Reshaping a minibinder against a rubrerythrin-domain protein

The binder covers a helical face of a rubrerythrin diiron-binding domain-containing protein from an Acidobacteriota bacterium. Leucines, tyrosines and small alanines fill the middle of this face, with acidic side chains and arginines around them. The binder has 67 residues and three helices. Every structure and binding outcome described here is a computed prediction, not a measurement.

Target sequence: MPTVETGANALTEQQLGLMIQYTVEAYKTFEKLAENLPNPMAATMFQQFAEDEREHRDLIELKIQAAGASRVRVTLGGDLLFQDILEGDLSFREMTEFLIARERTMEKKLNEYGRGASPVDRYLLIYLAAGKRAHIVELERELELIKLDPDWFKREDAQWRIVHGPRAE

Starting binder sequence: MSKYLKKLLELLEKRGESSSPGDYEEFYDAFKEFLKEFGKPDERDKLILEAIREAFDEYDEDIEFKQ

Predicted complex (target, then binder):
Amino acid sequence: MPTVETGANALTEQQLGLMIQYTVEAYKTFEKLAENLPNPMAATMFQQFAEDEREHRDLIELKIQAAGASRVRVTLGGDLLFQDILEGDLSFREMTEFLIARERTMEKKLNEYGRGASPVDRYLLIYLAAGKRAHIVELERELELIKLDPDWFKREDAQWRIVHGPRAE
Amino acid sequence: MSKYLKKLLELLEKRGESSSPGDYEEFYDAFKEFLKEFGKPDERDKLILEAIREAFDEYDEDIEFKQ
Repeated sequence: MPTVETGANALTEQQLGLMIQYTVEAYKTFEKLAENLPNPMAATMFQQFAEDEREHRDLIELKIQAAGASRVRVTLGGDLLFQDILEGDLSFREMTEFLIARERTMEKKLNEYGRGASPVDRYLLIYLAAGKRAHIVELERELELIKLDPDWFKREDAQWRIVHGPRAE
Repeated sequence: MSKYLKKLLELLEKRGESSSPGDYEEFYDAFKEFLKEFGKPDERDKLILEAIREAFDEYDEDIEFKQ
């Protein structure tokens, strides 16, 4: 039998499971935003984000298959949870800030995994983390629009409520 | 599997077979050519390339400290 590579830095099934679960939750969130936001530029941006997460999930699944690993179900905790954004009463601005925080946390976690990873896994982790950085920059650009047009989020939030009804409370 | 995803996976896996410093430059150049083939360079692609370059620089520093 070939010797199992034991570089201490191979991605674990738990790490891979967390990465997949995050991409699944992010995909669902971005897809719903893309389908329901009335501003077409914002909707297009979130559609691209959703496609990015689908790509990332597929890459991670191929890595799992190549490693002969089992797919482990992981429950996202704390600062990686998405459920509040879909069921809360966040304004569009608050939602954008929430997404930035989640993406920043995941970027940091992917970079931490990469610093400990073997070269085989390192380039995948770098690529995934770079995707989170790009999402963060694009979301921060949305927040800059508030400085240039103070009514920007008011119009987006009003249109959001017309399409989806009042938020809880 | 899309032609894009298959090509991307091949590029990522090829780098996993090597760890020399010259290989990071080769990967970076290959990834830039990949982006030209499957998309037009735009601001988003530039952000991804910059983040990748920063990550390479950080990993090289970690390797040197452990030697």

At the start, the binder's first helix lays Leu5, Leu8, Leu9 and Leu12 across a patch that includes target Leu59, Leu62, Tyr123 and Tyr127. Its third helix runs along target Ile126, Ala130, Arg133 and Ala134. Each design below makes a few swaps in the working design, meaning the best binder so far, and is judged against it.

If arginine in place of Leu9 and aspartate in place of Gly16 are applied to the starting binder, binding is predicted to go down. Leu9 packs on target Leu62, while Gly16 only grazes target Pro119, Val120 and Tyr123. Both swaps put charge beside largely nonpolar surface, which may be costly, but the variant has no reliable pose in which to check this.

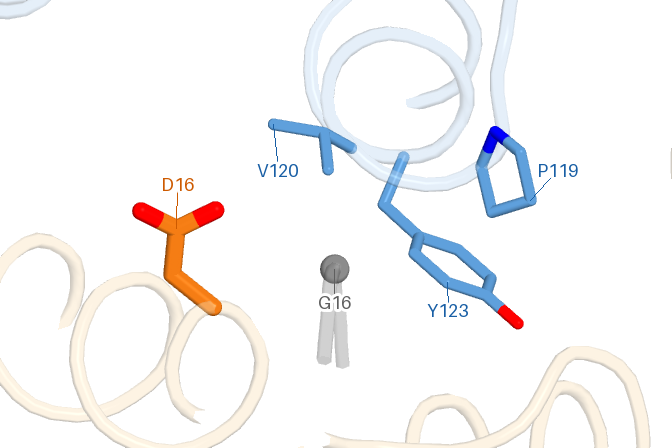
Aspartate in place of Gly16, laid onto the earlier pose near target Pro119, Val120 and Tyr123, with the old side chain gray, the new one orange and target residues blue. The close-ups each come from a single predicted structure, whose polar contacts are dashed; some don't hold up in repeat predictions, and the text doesn't count them.

With isoleucine in place of Arg44 and aspartate in place of Glu58, binding would probably be compromised. Arg44 forms salt bridges with target Asp52 and Glu138, which isoleucine cannot do, whereas Glu58 has no steady contact yet. The lost polar pairing is the likelier cause, though the new placement is too uncertain to tell.

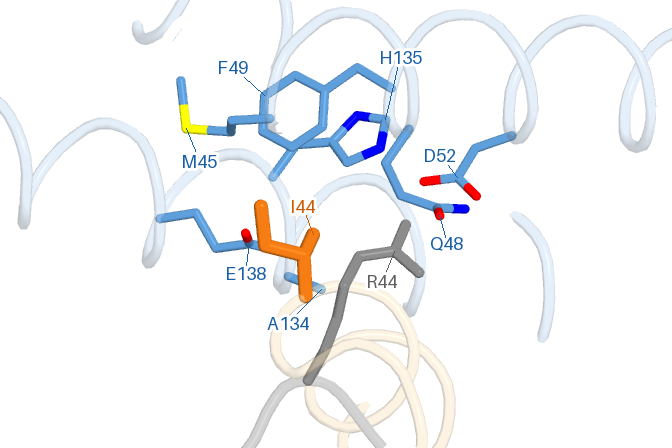
Isoleucine in place of Arg44, laid onto the earlier pose near target Gln48, Asp52 and Glu138.

The expected consequence of glutamate in place of Leu5 and phenylalanine in place of Leu8 is weakened binding. Leu5 packs on target Glu55, Asp58 and Leu59, and Leu8 on target Leu59 and Tyr127. No dependable pose emerges. The glutamate may be repelled by the acids, or the ring may crowd a space that suits leucine.

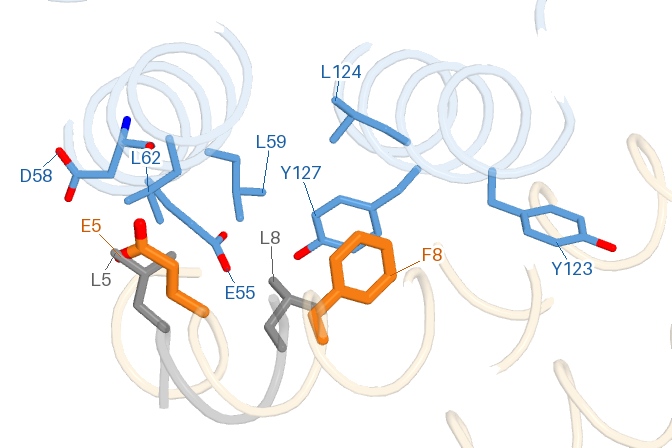
Glutamate in place of Leu5 and phenylalanine in place of Leu8, with target Glu55, Asp58, Leu59 and Tyr127.

Versus the starting binder, a design with isoleucine in place of both Leu47 and Ala55 is predicted to bind far better. Ile47 keeps leucine's contacts with target Ala134 and Val137 and adds Glu138. Where Ala55 reaches only target Ile126, Ile55 also covers Ala129, Ala130 and Arg133. Small target alanines leave room above them, and a larger nonpolar side chain plausibly fills it, although the two swaps share the credit. This becomes the working design.

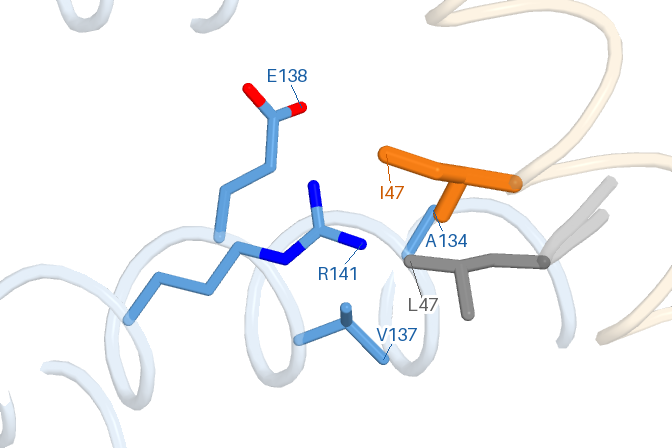
Isoleucine in place of Leu47, with target Ala134, Val137, Glu138 and Arg141.

If methionine in place of Leu9 and valine in place of Ile48 are applied, modelled binding goes up. Met9 keeps target Leu59 and Leu62 and extends to Lys63. Val48 makes only glancing contact, where Ile48 packs on target Ala130. Elsewhere, binder Ser19 gains a hydrogen bond to target Arg122, and binder Leu12 reaches target Leu59. The gain may come from the longer, flexible methionine or from this wider settling. Both swaps are carried forward.

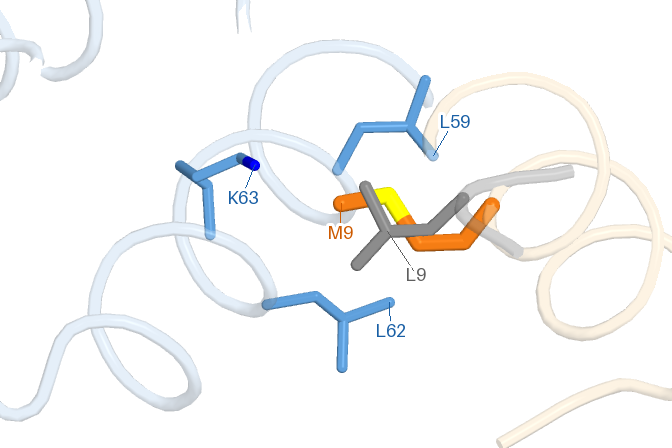
Methionine in place of Leu9, with target Leu59, Leu62 and Lys63.

Were lysine put in place of Leu5 and leucine in place of Phe27, binding would probably be badly compromised. Lys5 forms a salt bridge with target Glu55 but gives up leucine's packing on Asp58, Leu59 and Leu62. Leu27 still touches target Tyr123 and adds Ile126, while binder Glu58 ends up near the like charge of target Glu107. An exposed salt bridge seems poor payment for lost nonpolar packing.

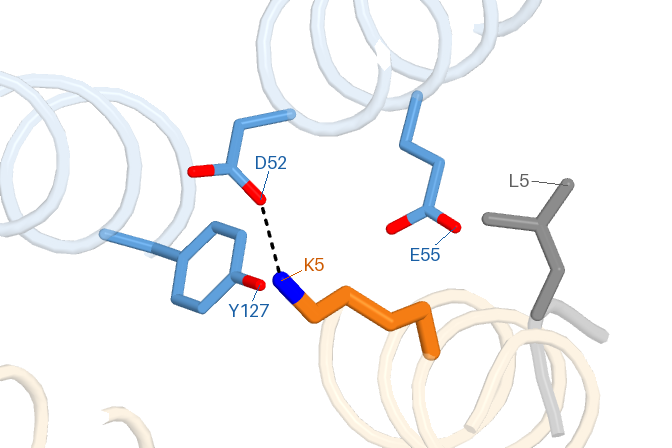
Lysine in place of Leu5, with the old binder laid onto the new pose near target Asp52, Glu55 and Tyr127.

The predicted consequence of tyrosine in place of Ile47 and serine in place of Ile55 is greatly weakened binding. Both isoleucines lie against the target helix bearing Ala130 and Ala134. Tyrosine may be too bulky for the first site and serine too small and polar for the second, but there is no trustworthy pose to confirm either idea.

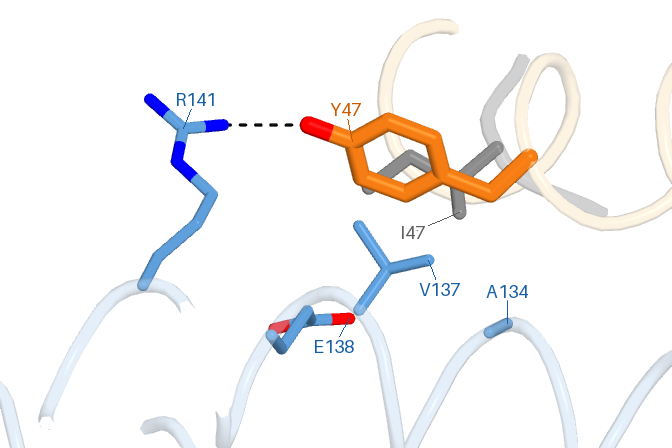
Tyrosine in place of Ile47, with target Ala134, Val137, Glu138 and Arg141.

Versus the working design, one with phenylalanine in place of Leu12, tyrosine in place of Glu17 and glutamate in place of Phe27 is predicted to bind far worse. Leu12 nestles among target Leu59, Tyr123, Leu124 and Tyr127, but Phe12 retains only Tyr123. Tyr17 gains packing on target Val120 and Tyr123, and Glu27 adds a hydrogen bond to Tyr123. These additions apparently cannot offset a poorer fit of the first helix, which also loses some contact with target Leu62.

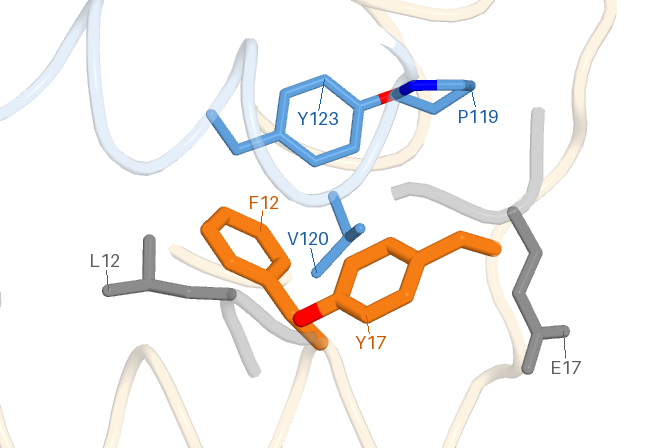
Phenylalanine in place of Leu12 and tyrosine in place of Glu17, with the old binder laid onto the new pose near target Pro119, Val120 and Tyr123.

With alanine in place of Arg15 and leucine in place of Phe56, binding is expected to go up. Arg15 has no steady contact in the working design, whereas Ala15 packs on target Tyr123. Leu56 keeps target Ile126 but lets go of Tyr123. Smaller neighbors may give that tyrosine a more comfortable seat, yet several contacts elsewhere disappear, so the contacts do not fully explain the gain. This becomes the working design.

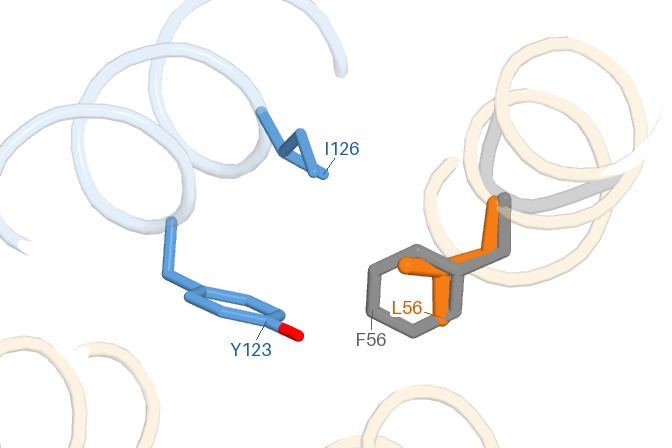
Leucine in place of Phe56, with target Tyr123 and Ile126.

If alanine in place of Leu5 and threonine in place of Ala51 were introduced, binding would probably suffer. Ala5 only brushes the target, where leucine packs on Glu55, Asp58 and Leu59. Thr51 keeps alanine's contacts with target Ala130 and Arg133, but nearby binder Ile47 loses target Val137. Too little bulk at one position, or too much at the other, could account for the result.

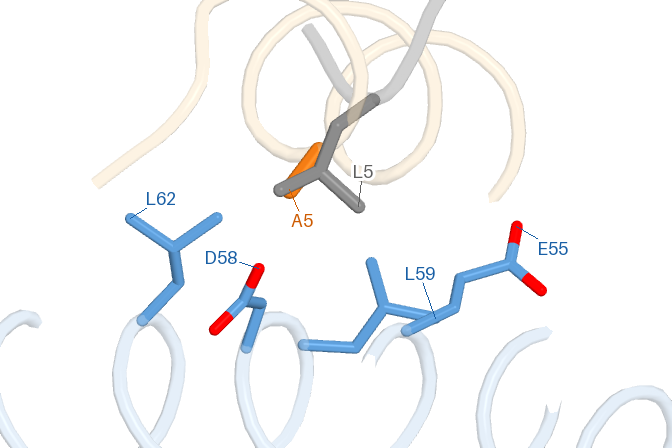
Alanine in place of Leu5, with target Glu55, Asp58, Leu59 and Leu62.

The computed consequence of leucine in place of Tyr24 and tryptophan in place of Tyr59 is sharply weakened binding. Tyr24 packs on target Tyr123, which Leu24 hardly reaches. Trp59 keeps tyrosine's packing partners, target Asn111, Gly114, Arg115, Arg122 and Ile126, and still hydrogen bonds to Asn111, though tyrosine's bond is specifically to the backbone. Lost ring contact and altered bond geometry may both matter, but these modest changes leave the size of the drop unexplained.

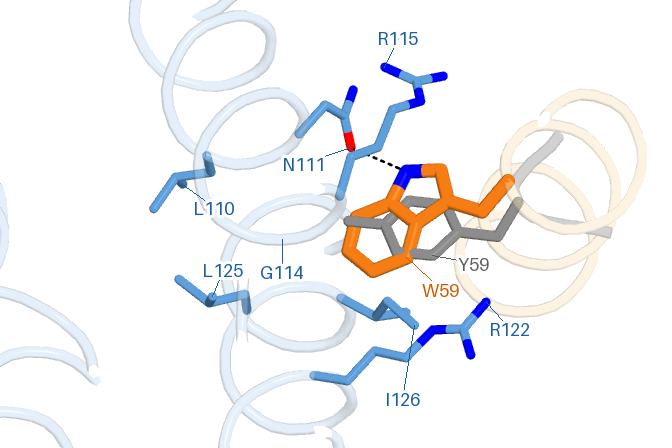
Tryptophan in place of Tyr59, with target Asn111, Gly114, Arg115, Arg122 and Ile126.

Against the working design, one with tryptophan in place of Leu5 and aspartate in place of Ile55 is predicted to bind far worse. The binder adopts a different pose. Trp5 moves onto target Tyr123, Leu124 and Tyr127 while still touching Leu59. Asp55 abandons isoleucine's site over target Ala129 and Ala130 to pair with Arg122 and Tyr123. The new contacts probably reflect displacement, since burying a charge at the original site would be expensive.

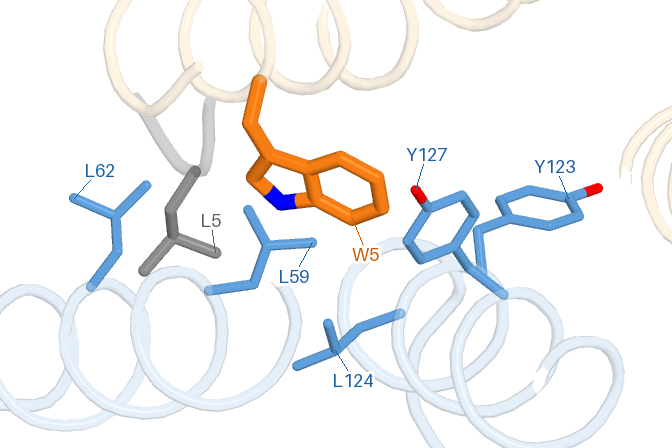
Tryptophan in place of Leu5, with the old binder laid onto the new pose near target Leu59, Leu62, Tyr123, Leu124 and Tyr127.

If isoleucine in place of both Leu12 and Arg44 is combined with asparagine in place of Gln67, predicted binding goes down. Ile12 holds target Tyr123 and Leu124 but loses Tyr127. Ile44 still packs on target Gln48 but forfeits the salt bridges to Asp52 and Glu138. Position 67 has no steady contact either way. The two isoleucines are the likely culprits, one for its shape and the other for leaving acids without a polar partner.

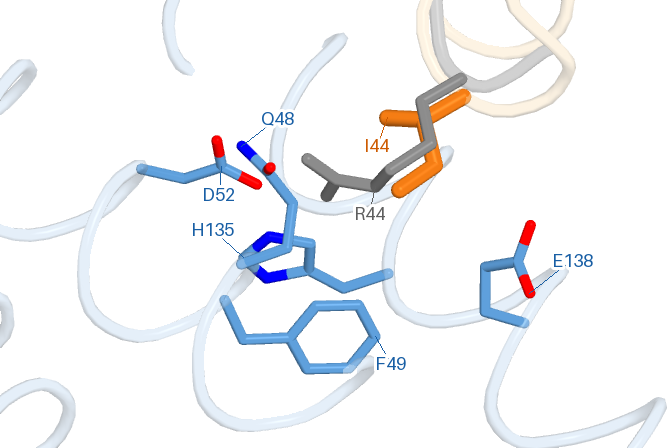
Isoleucine in place of Arg44, with target Gln48, Asp52 and Glu138.

With leucine in place of Glu58 and methionine in place of Tyr59, binding would probably be severely compromised. By now Glu58 forms a salt bridge with target Arg133, and Tyr59 combines broad packing with its bond to the backbone of target Asn111. The model cannot place this variant with confidence, but neither new side chain could reproduce those polar links.

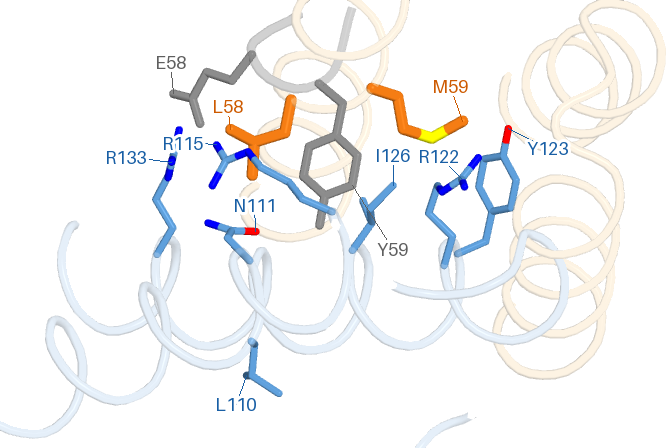
Methionine in place of Tyr59 and leucine in place of Glu58, laid onto the earlier pose near target Asn111, Arg115, Arg122, Ile126 and Arg133.

The modelled consequence of arginine in place of Glu58 and glutamate in place of Asp62 is much weaker binding. Glu62 preserves aspartate's salt bridge with target Arg115. Arg58 loses the bridge to target Arg133 and merely skims Asn111, while binder Ile55 and Tyr59 each shed an arginine contact. Reversing a charge beside target Arg133 looks like the more damaging swap.

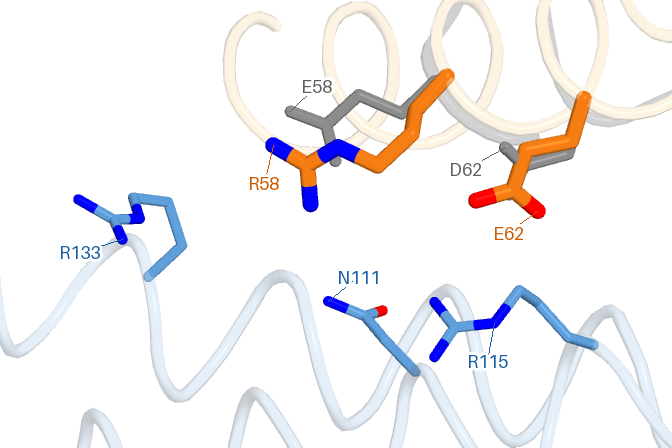
Glutamate in place of Asp62 and arginine in place of Glu58, with target Asn111, Arg115 and Arg133.

Versus the working design, one with tyrosine in place of both Phe31 and Ile47 is expected to bind far worse. Phe31 packs on target Tyr127, and Ile47 on target Ala134, Val137 and Glu138. As with the earlier Tyr47 design, no convincing pose is found. The repeat suggests that a large ring fits poorly there, although the hydroxyl added at position 31 may contribute.

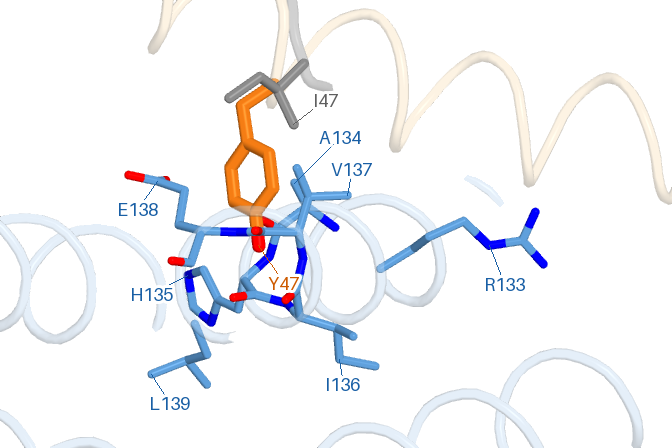
Tyrosine in place of Ile47, laid onto the earlier pose near target Ala134, Val137 and Glu138.

If glutamine in place of Met9, aspartate in place of Ser19 and histidine in place of Arg44 are applied, binding is predicted to go up. Gln9 keeps target Leu62 but releases Leu59, which binder Leu12 regains. Ser19 has no steady contact at this stage, whereas Asp19 packs on target Pro119 and forms a salt bridge with Arg122. His44 trades arginine's salt bridges for hydrogen bonds to the same target acids, Asp52 and Glu138. Adding a charge pair while keeping those acids partnered is a plausible source of the gain. All three swaps enter the working design.

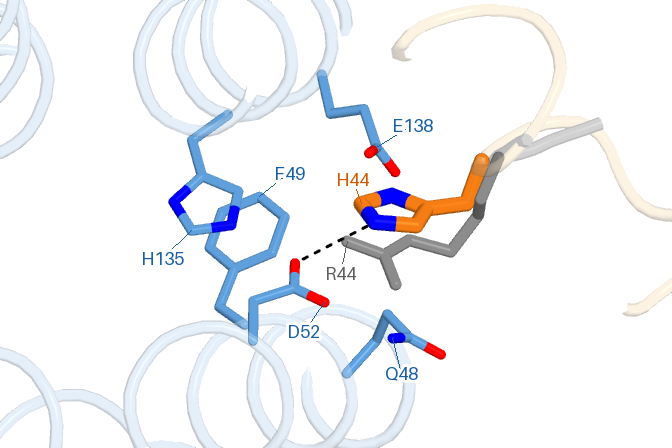
Histidine in place of Arg44, with target Gln48, Asp52 and Glu138.

Were tyrosine put in place of Glu54 and histidine in place of Ile55, binding would probably be heavily compromised. Tyr54 packs on target Arg133 but cannot keep glutamate's salt bridge. His55 hydrogen bonds to target Glu107 and Asn111 and stays on Ala129 and Ala130, yet loses Ile126 and Arg133. The salt bridges of binder Glu58 and Asp62 also vanish, suggesting that this whole stretch of helix is unsettled.

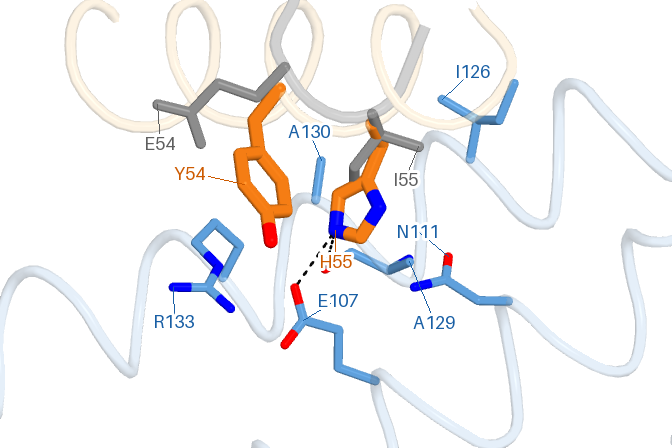
Histidine in place of Ile55 and tyrosine in place of Glu54, with target Glu107, Asn111, Ile126, Ala129, Ala130 and Arg133.

The best design overall is the working design carrying Gln9, Ala15, Asp19, His44, Ile47, Val48, Ile55 and Leu56. It is predicted to bind far better than the starting binder, with a confidently modelled interface.

Final binder sequence: MSKYLKKLQELLEKAGESDSPGDYEEFYDAFKEFLKEFGKPDEHDKIVLEAIREILDEYDEDIEFKQ

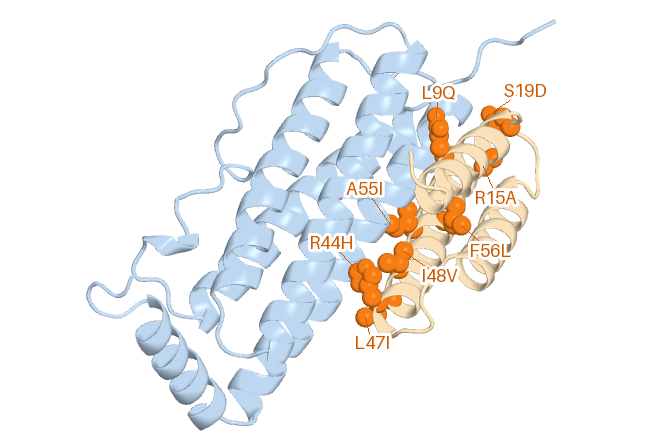
The final complex, with the target pale blue, the binder pale orange and side chains that differ from the start shown as orange spheres.

For this target, the predictions favor a closely fitted nonpolar center, with the caution that every swap was tested alongside others. On the binder, they favor leucines at 5, 8 and 12 over target Leu59 and its neighbors, and isoleucines at 47 and 55 along the helix bearing target Ala130 and Ala134. Aromatic rings at 24, 27 and 31 meet target Tyr123 and Tyr127, with a small residue at 15 and leucine at 56 nearby. Position 9 accepts methionine or glutamine.

Around that center, the predictions favor matched polar partners. Binder Tyr59 bonds to the backbone of target Asn111, and histidine or arginine at 44 serves target Asp52 and Glu138. Acids at binder positions 19 and 62 meet target Arg122 and Arg115, those at 54 and 58 meet Arg133, and one at 43 meets Arg141. The predictions argue against charge or a large change of size at 5, large rings at 12 or 47, polar side chains at 55, a nonpolar residue at 44, and removing the acids that face target Arg133.